A glutamate on a target loop was the most distinctive residue of this site: the starting binder met it with a salt bridge, side-chain packing and hydrogen bonds. Just along the chain, a target helix presented a lysine, a leucine and a tyrosine. The target was a DUF3846 domain-containing protein from Bacteroidales, and the design was a 90-residue minibinder. All structures here were predicted, and every verdict on binding was computed from their interfaces rather than measured.

Target sequence: MNKEATIIYPDGREEKVSPANGNDFSLEEVQKIVGGYIEVVGLSDGNILVLNEEGKLYGLAENPKATSIAHEHNALFPHDYMVGNVLMCSSDMLK

Starting binder: QRQYTLPEAVFRYLEGDEEAARQLRERFRRMLKEVVGMTDEEVERALTEEGFRALARAVEEAVERYGPYSSGYAESLLAALRRLKEAVRR

Predicted structure:
């Protein structure tokens, strides 16, 4: 079975995705999902959130669902927020 | 060679890391074109050693003042890109 991850979109949609090799994403795969250079935010449960490092600079739409998840895990300062497409996966799925 | 984050690349560049400098120059070139709409010719005129250092310092200062990836950081970097664009279009 391929490992699965979830793309969380700014509009609240979620999309299940798997790495091409079934196990972990290449940098290119993740960069395509988030639309640029990546930033990784660790969660308290062994998952990570991956997003566009330059997303605020490019004016990407706020991602309320990803932001809420990050705050629930105390992974962002209280007034900080996430923007753009956010990939949620187990930390071992990004090498 | 792994890709540095922007704050990492600036810090390493300031310590003399040539690979970090290369990655930064590529990233600033892309930002000048894609974020503030400069042409290739304009970017070439703007991204002199002095212009490059100005952008690198702006990132460093924004990280120190606001923290990386914050709204303040993003606005500061954008302002620095716009200043360089305006200087070239004079």
């Amino acid at each position: 079975m391929n490992k699965e991850a979830t793309i969380i979109y700014p509009d609240g949609r979620e999309e299940k995705v798997s790495p091409a090799n079934g196990n972990d994403f290449s940098l290119e795969e993740v960069q395509k999902i988030v639309g640029g250079y990546i930033e990784v935010v660790g969660l308290s449960d062994g998952n990570i959130l991956v997003l566009n490092e330059e997303g605020k600079l490019y004016g990407l739409a706020e991602n309320p669902k990803a932001t809420s998840i990050a705050h629930e895990h105390n992974a962002l300062f209280p007034h900080d927020y996430m923007v753009g497409n956010v990939l949620m996966c187990s930390s071992d799925m990004l090498k | 060679q792994r890709q540095y984050t922007l704050p990492e690349a600036v810090f390493r560049y300031l310590e003399g890391d040539e690979e970090a400098a290369r990655q930064l120059r590529e990233r600033f070139r892309r930002m000048l074109k894609e974020v503030v709409g400069m042409t290739d010719e304009e970017v070439e005129r703007a991204l002199t050693e002095e212009g490059f250092r100005a952008l690198a310092r702006a990132v460093e200062e924004a990280v120190e003042r606001y923290g990386p990836y914050s709204s303040g950081y993003a606005e500061s970097l954008l302002a620095a890109l716009r200043r360089l664009k305006e200087a070239v279009r004079r």

Each trial mutated the best binder so far, called the parent, and was compared with it.

Trial 1 was A74L, and predicted affinity was far lower. In the parent, this alanine in binder helix 5 lay against target K56. The leucine variant could not be placed reliably on the target, so there were no new contacts to inspect. A plausible reading is that the helix approached too closely to leave room for a larger side chain.

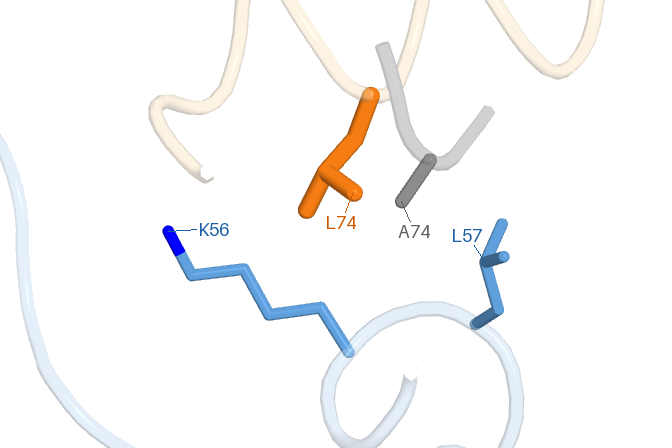
Binder mutation A74L beside target K56 and L57, with the old side chain in gray, the new one in orange and target residues in blue. Dashes in these pictures mark polar contacts in a single prediction; some don't hold up in repeat predictions, and the text doesn't count them.

L77W, in trial 2, was computed to be strongly unfavorable. Binder L77, a turn further along the same helix, had made a hydrophobic contact with target L57. With tryptophan, no dependable complex emerged. Tryptophan is hydrophobic too, but its broad, rigid ring probably fitted poorly where two leucines had met.

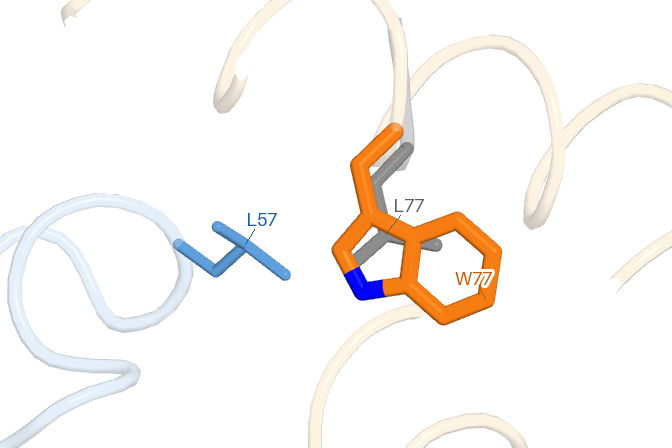
L77W on the binder, shown with target L57.

Trial 3 introduced P7A in binder helix 1, which lowered predicted affinity. Proline and alanine both only grazed target E53, although the hydrogen bond from binder Y69 to that glutamate disappeared. The direct contacts explained little. Proline restricts the backbone, so it may have helped to shape the beginning of this helix.

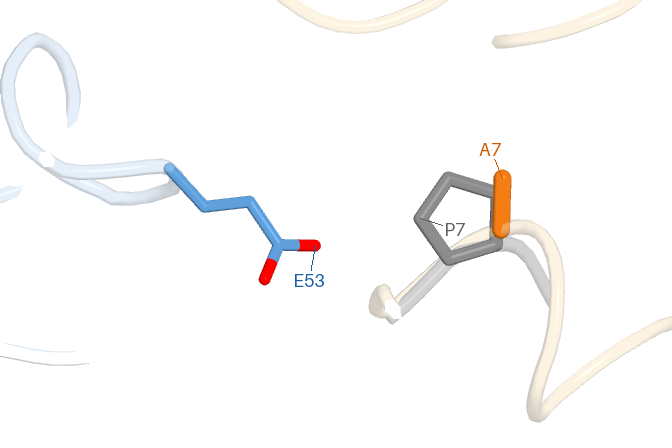
The binder's P7A mutation next to target E53.

With E34R in trial 4, predicted affinity fell sharply. Binder E34, in helix 2, had rested against target Y58 and formed a hydrogen bond with it, whereas the arginine variant had no trustworthy binding geometry. A carboxylate can accept a hydrogen bond from a tyrosine hydroxyl, and the longer, positively charged arginine presumably could not take over that role.

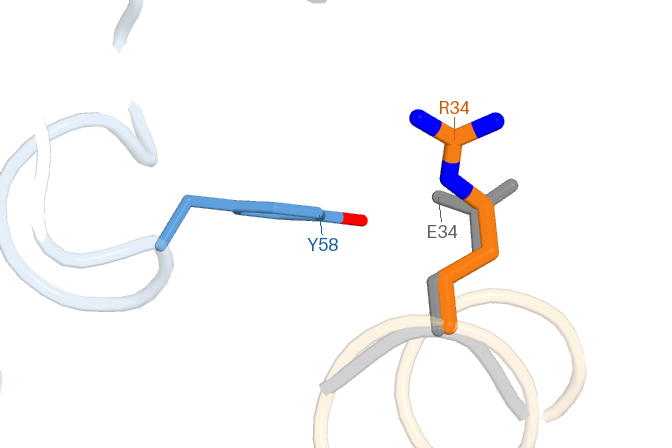
Binder E34R overlaid on the parent's pose, with target Y58.

Trial 5, Y69H, left predicted affinity about the same, and the parent was retained. The tyrosine, in a binder loop, had packed against target E39 and E53, hydrogen-bonded to E53 and made a backbone hydrogen bond with target K56. Histidine kept everything except the hydrogen bond to E53. That suggested the bond was dispensable as long as a flat ring still covered the glutamates.

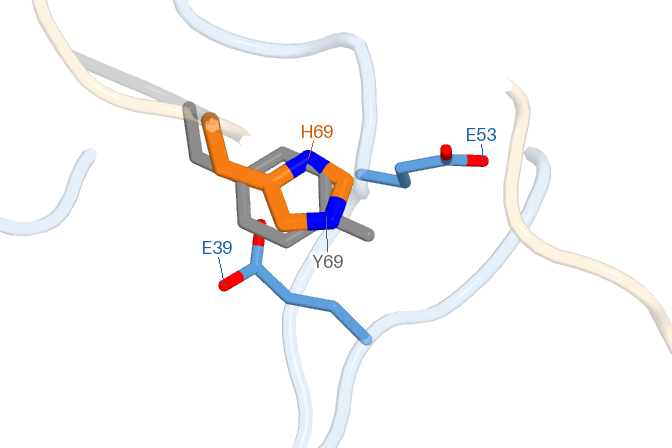
Y69H in the binder, alongside target E39 and E53.

R27H was computed to be highly unfavorable in trial 6. From binder helix 2, the arginine had leaned on target Y37 and formed salt bridges with target E53 and E54. The histidine variant's position on the target was uncertain. Being shorter and mostly uncharged at neutral pH, histidine likely lacked both the reach and the charge for this acidic patch.

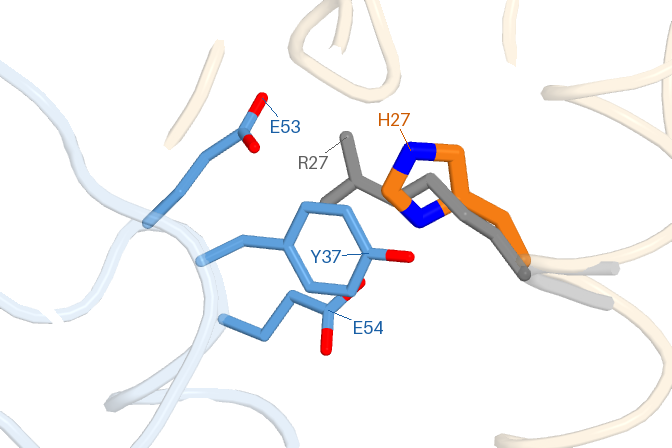
Binder R27H superimposed on the parent's pose, with target Y37, E53 and E54.

Trial 7 tested E34L and gave a much lower predicted affinity. Where the binder's glutamate had engaged target Y58, leucine yielded no convincing arrangement of the two proteins. Leucine can pack against an aromatic ring, but its side chain cannot form hydrogen bonds. Together with E34R, this pointed to a need for the glutamate's acceptor or its negative charge.

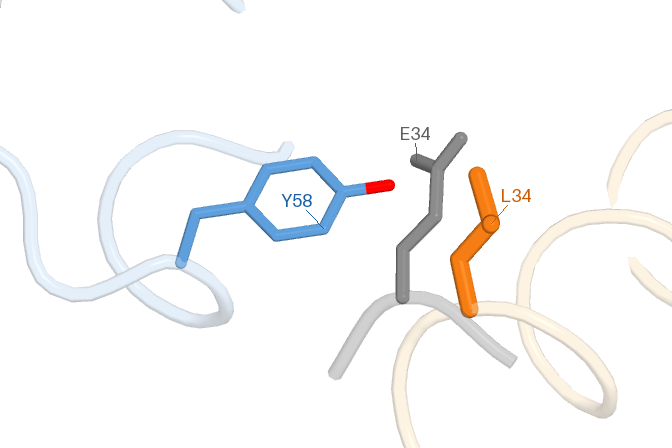
The binder's E34L mutation and target Y58.

In trial 8, L77F was computed to be unfavorable. Phenylalanine still touched target L57, and binder R30 gained a contact with target Y37. However, binder M31 came away from target E54 and L57, and binder Y69 lost its hydrogen bond to target E53. The ring seemed to be accommodated at a cost to its surroundings, consistent with the heavier penalty for the larger tryptophan.

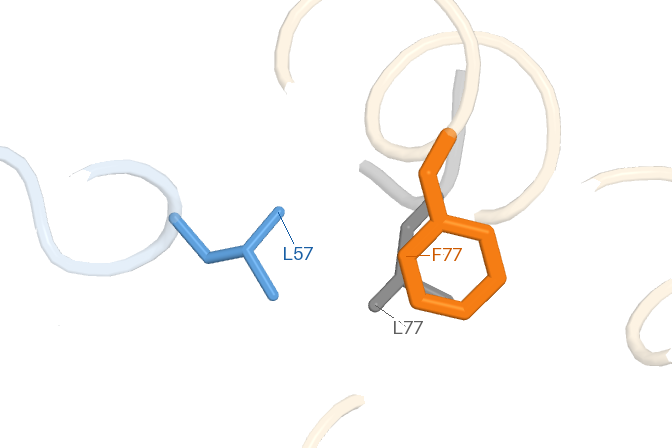
Binder L77F beside target L57.

Trial 9 made V35L in binder helix 2, and predicted affinity was far higher. Leucine contacted the same target residues as valine, L57 and Y58. Elsewhere, binder R30 came to rest on target Y37, while binder M31 and L81 lost contact with target L57. Leucine reaches further than valine and suits a helix better, so it may have covered this hydrophobic patch more snugly. The V35L design became the parent.

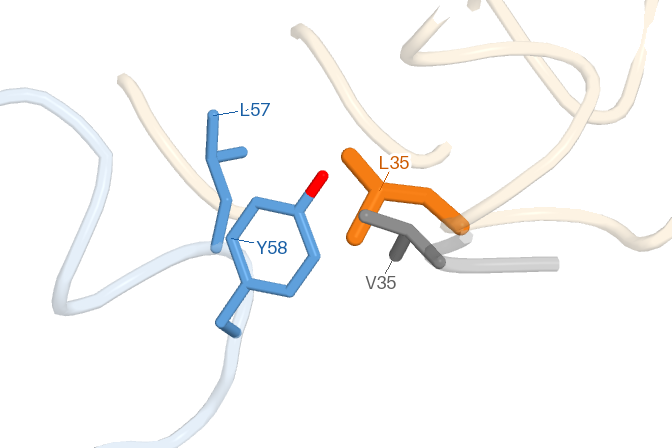
V35L on the binder, with target L57 and Y58.

A74Y, in trial 10, reduced predicted affinity greatly. In the new parent, binder A74 touched target K56 and L57. Tyrosine kept both contacts and added a hydrogen bond to the backbone of target E53. Meanwhile, binder Q3 traded its hydrogen bond with target Q31 for one with the backbone of target I38, and binder S71 lost its bond to target Y81. As with leucine, bulk here probably disturbed how the binder sat, and a new local hydrogen bond did not make up for it.

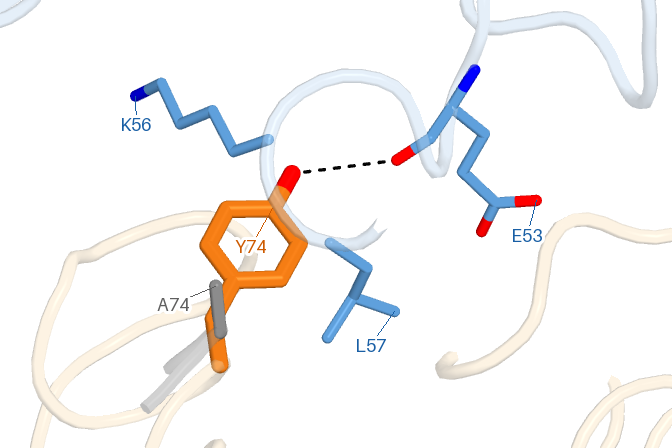
Binder A74Y among target E53, K56 and L57.

Trial 11 combined L6V and Y69F, and the pair was computed to be favorable. In binder helix 1, valine preserved the backbone hydrogen bond to target E53. Binder F69 kept the packing on target E39 and E53 and the backbone bond to target K56, giving up the tyrosine's hydrogen bond to E53. This agreed with the hydroxyl being dispensable, but the contacts did not explain the gain, and neither mutation was tested alone. Both were carried forward with V35L.

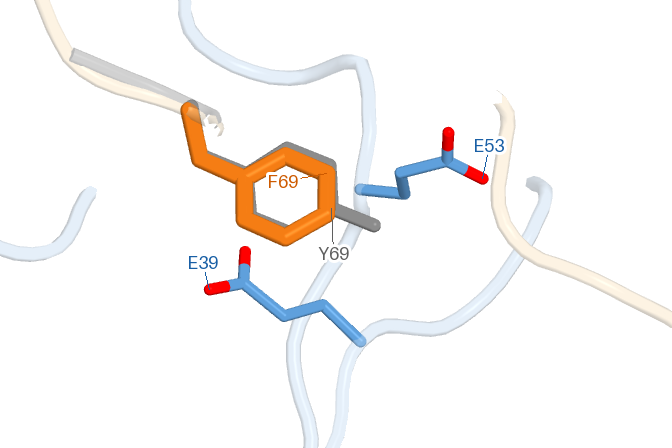
The binder's Y69F mutation, with target E39 and E53.

Predicted affinity dropped steeply with P7V in trial 12. Like proline, valine made only glancing contact with target E53, so the contacts offered no explanation. Since alanine had also fared worse, the binder may have relied on proline's backbone geometry here, with the β-branched valine an especially awkward substitute in a helix.

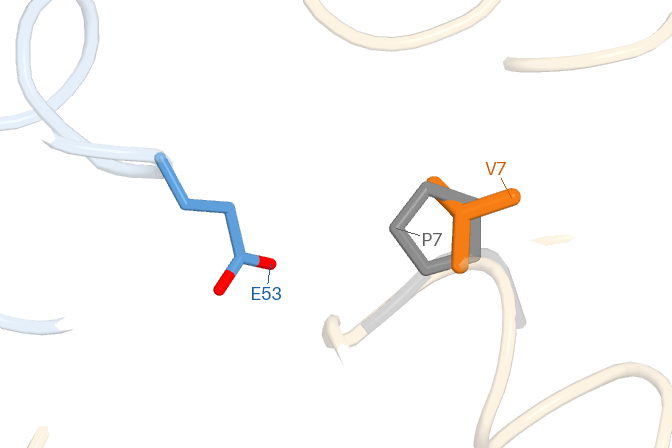
Binder P7V near target E53.

Trial 13, M31P, was computed to be very unfavorable. The binder's methionine had lain against target E54, while proline merely brushed target E54, L57 and Y58. The salt bridge from binder R27 to target E54 went too, as did the hydrogen bond from binder E34 to target Y58. Proline lacks the amide hydrogen needed within a helix, so it likely distorted helix 2 and displaced the neighbors a turn away on each side.

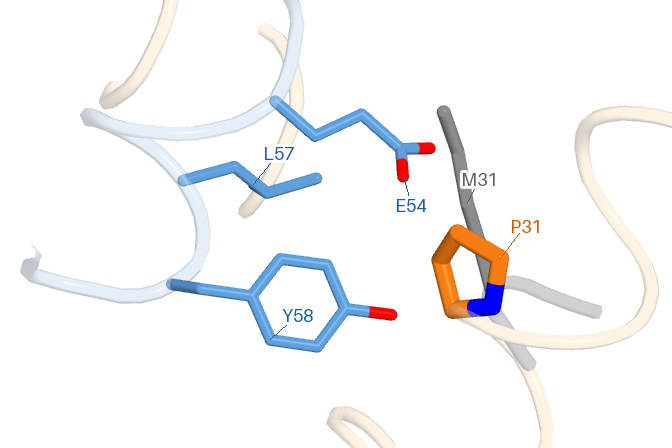
M31P in the binder, shown with target E54, L57 and Y58.

F69I gave a lower predicted affinity in trial 14. Isoleucine retained the contact with target E39 and the backbone hydrogen bond to target K56, but it packed against target L51 instead of E53. Tyrosine, histidine and phenylalanine had all reached both glutamates, which suggested that a flat ring suited this surface better than a branched aliphatic group.

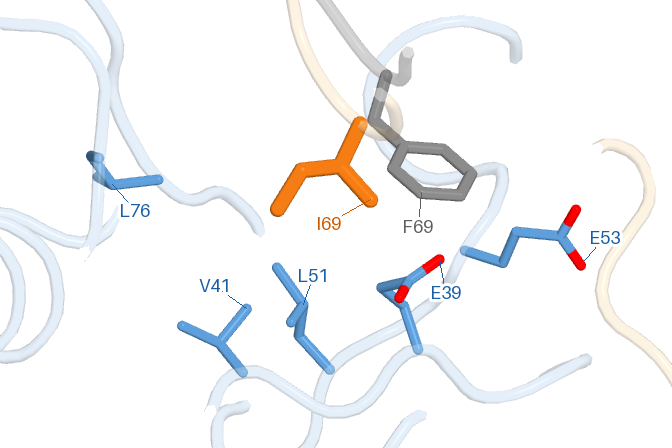
Binder F69I with target E39, V41, L51, E53 and L76.

Trial 15 paired M31Q with L35Y, and predicted affinity was much lower. In the parent, binder M31 had touched target E54, and binder L35 had covered target L57 and Y58. No reliable placement was found for the double mutant. Tyrosine may have been too large, or glutamine too polar, but the effects could not be separated.

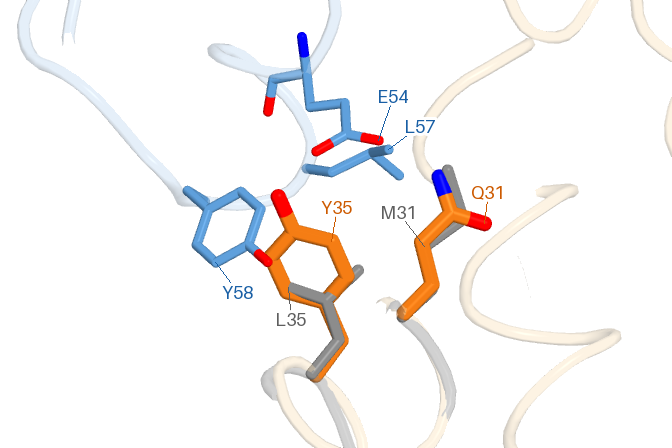
Binder L35Y and M31Q laid onto the parent's pose, with target E54, L57 and Y58.

In trial 16, S70T raised predicted affinity. The serine, in the binder loop before helix 5, had only skimmed target K56 and D80, whereas threonine packed against target F77. Threonine keeps the hydroxyl and adds a methyl group, which plausibly gave the aromatic ring a small nonpolar surface to meet. S70T joined the parent.

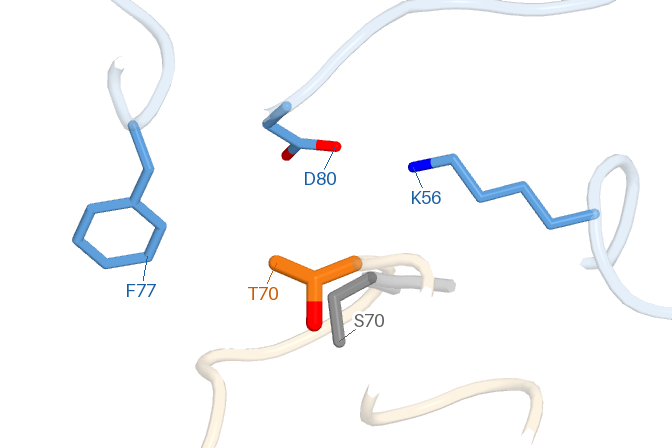
The binder's S70T mutation beside target K56, F77 and D80.

V6Y, in trial 17, was computed to be strongly unfavorable. Binder V6 had held target E53 through a backbone hydrogen bond, and the tyrosine variant produced no credible complex. Leucine and valine had both supported that bond, so the large ring may have kept the backbone from approaching or upset the binder's own packing.

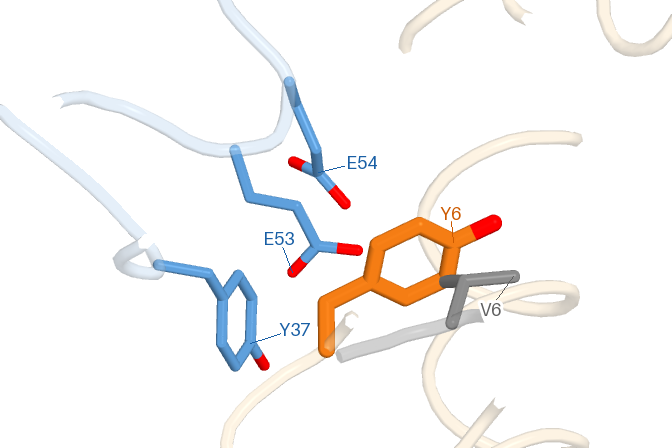
Binder V6Y overlaid on the parent's pose, with target Y37, E53 and E54.

Trial 18 was L35N, for which predicted affinity was lower. Asparagine stayed against target L57 but no longer reached target Y58. Binder M31 regained contact with target L57, while binder A74 lost it. A shorter, polar side chain probably covered this hydrophobic patch less well than leucine.

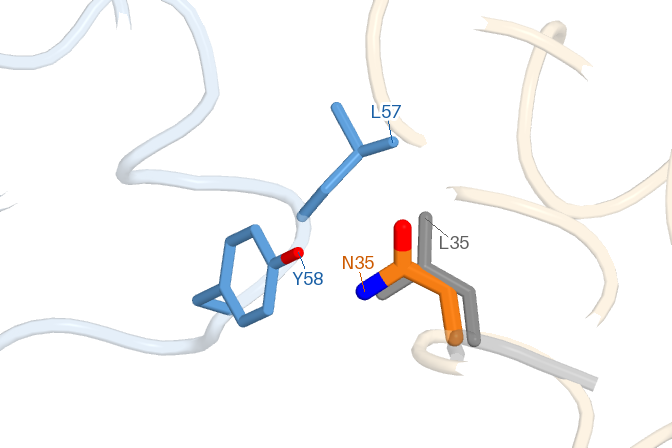
L35N on the binder, next to target L57 and Y58.

The best design overall came from trial 16 and carried L6V, V35L, Y69F and S70T. Its predicted affinity was far higher than that of the starting binder, and its interface was modelled with confidence.

Final binder: QRQYTVPEAVFRYLEGDEEAARQLRERFRRMLKELVGMTDEEVERALTEEGFRALARAVEEAVERYGPFTSGYAESLLAALRRLKEAVRR

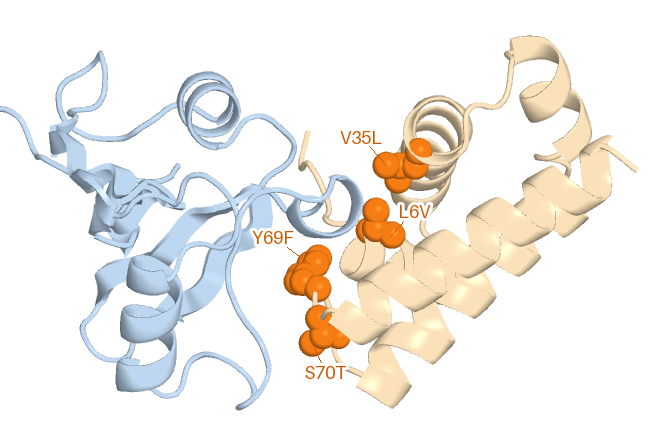
The whole final complex, with the target in pale blue, the binder in pale orange and the side chains that differ from the start as orange spheres.

Taken together, the predictions favored a binder that met the target's acidic loop with positive charge and the adjacent helix with moderately sized hydrophobic groups. At the loop, that meant an arginine at binder position 27 bridging target E53 and E54. In the final model, binder R30 also formed a salt bridge with E54, and binder M31 packed against it. Binder T5 and the backbone of V6 engaged target E53, while binder Q3 contacted target L27, Q31 and Y37, though Q3, T5 and R30 were never mutated.

Around target K56, L57 and Y58, the predictions favored leucine at binder positions 35 and 77, beside the untested L78, with a small alanine at 74 and a hydrogen-bonding glutamate at 34. In the binder loop, they preferred an aromatic ring at 69, with no need for a hydroxyl, and threonine at 70 against target F77. On the binder, they disfavored added bulk at 74 and 77, tyrosine at 6, asparagine at 35, isoleucine at 69, proline at 31, and every replacement tried for P7, R27 and E34.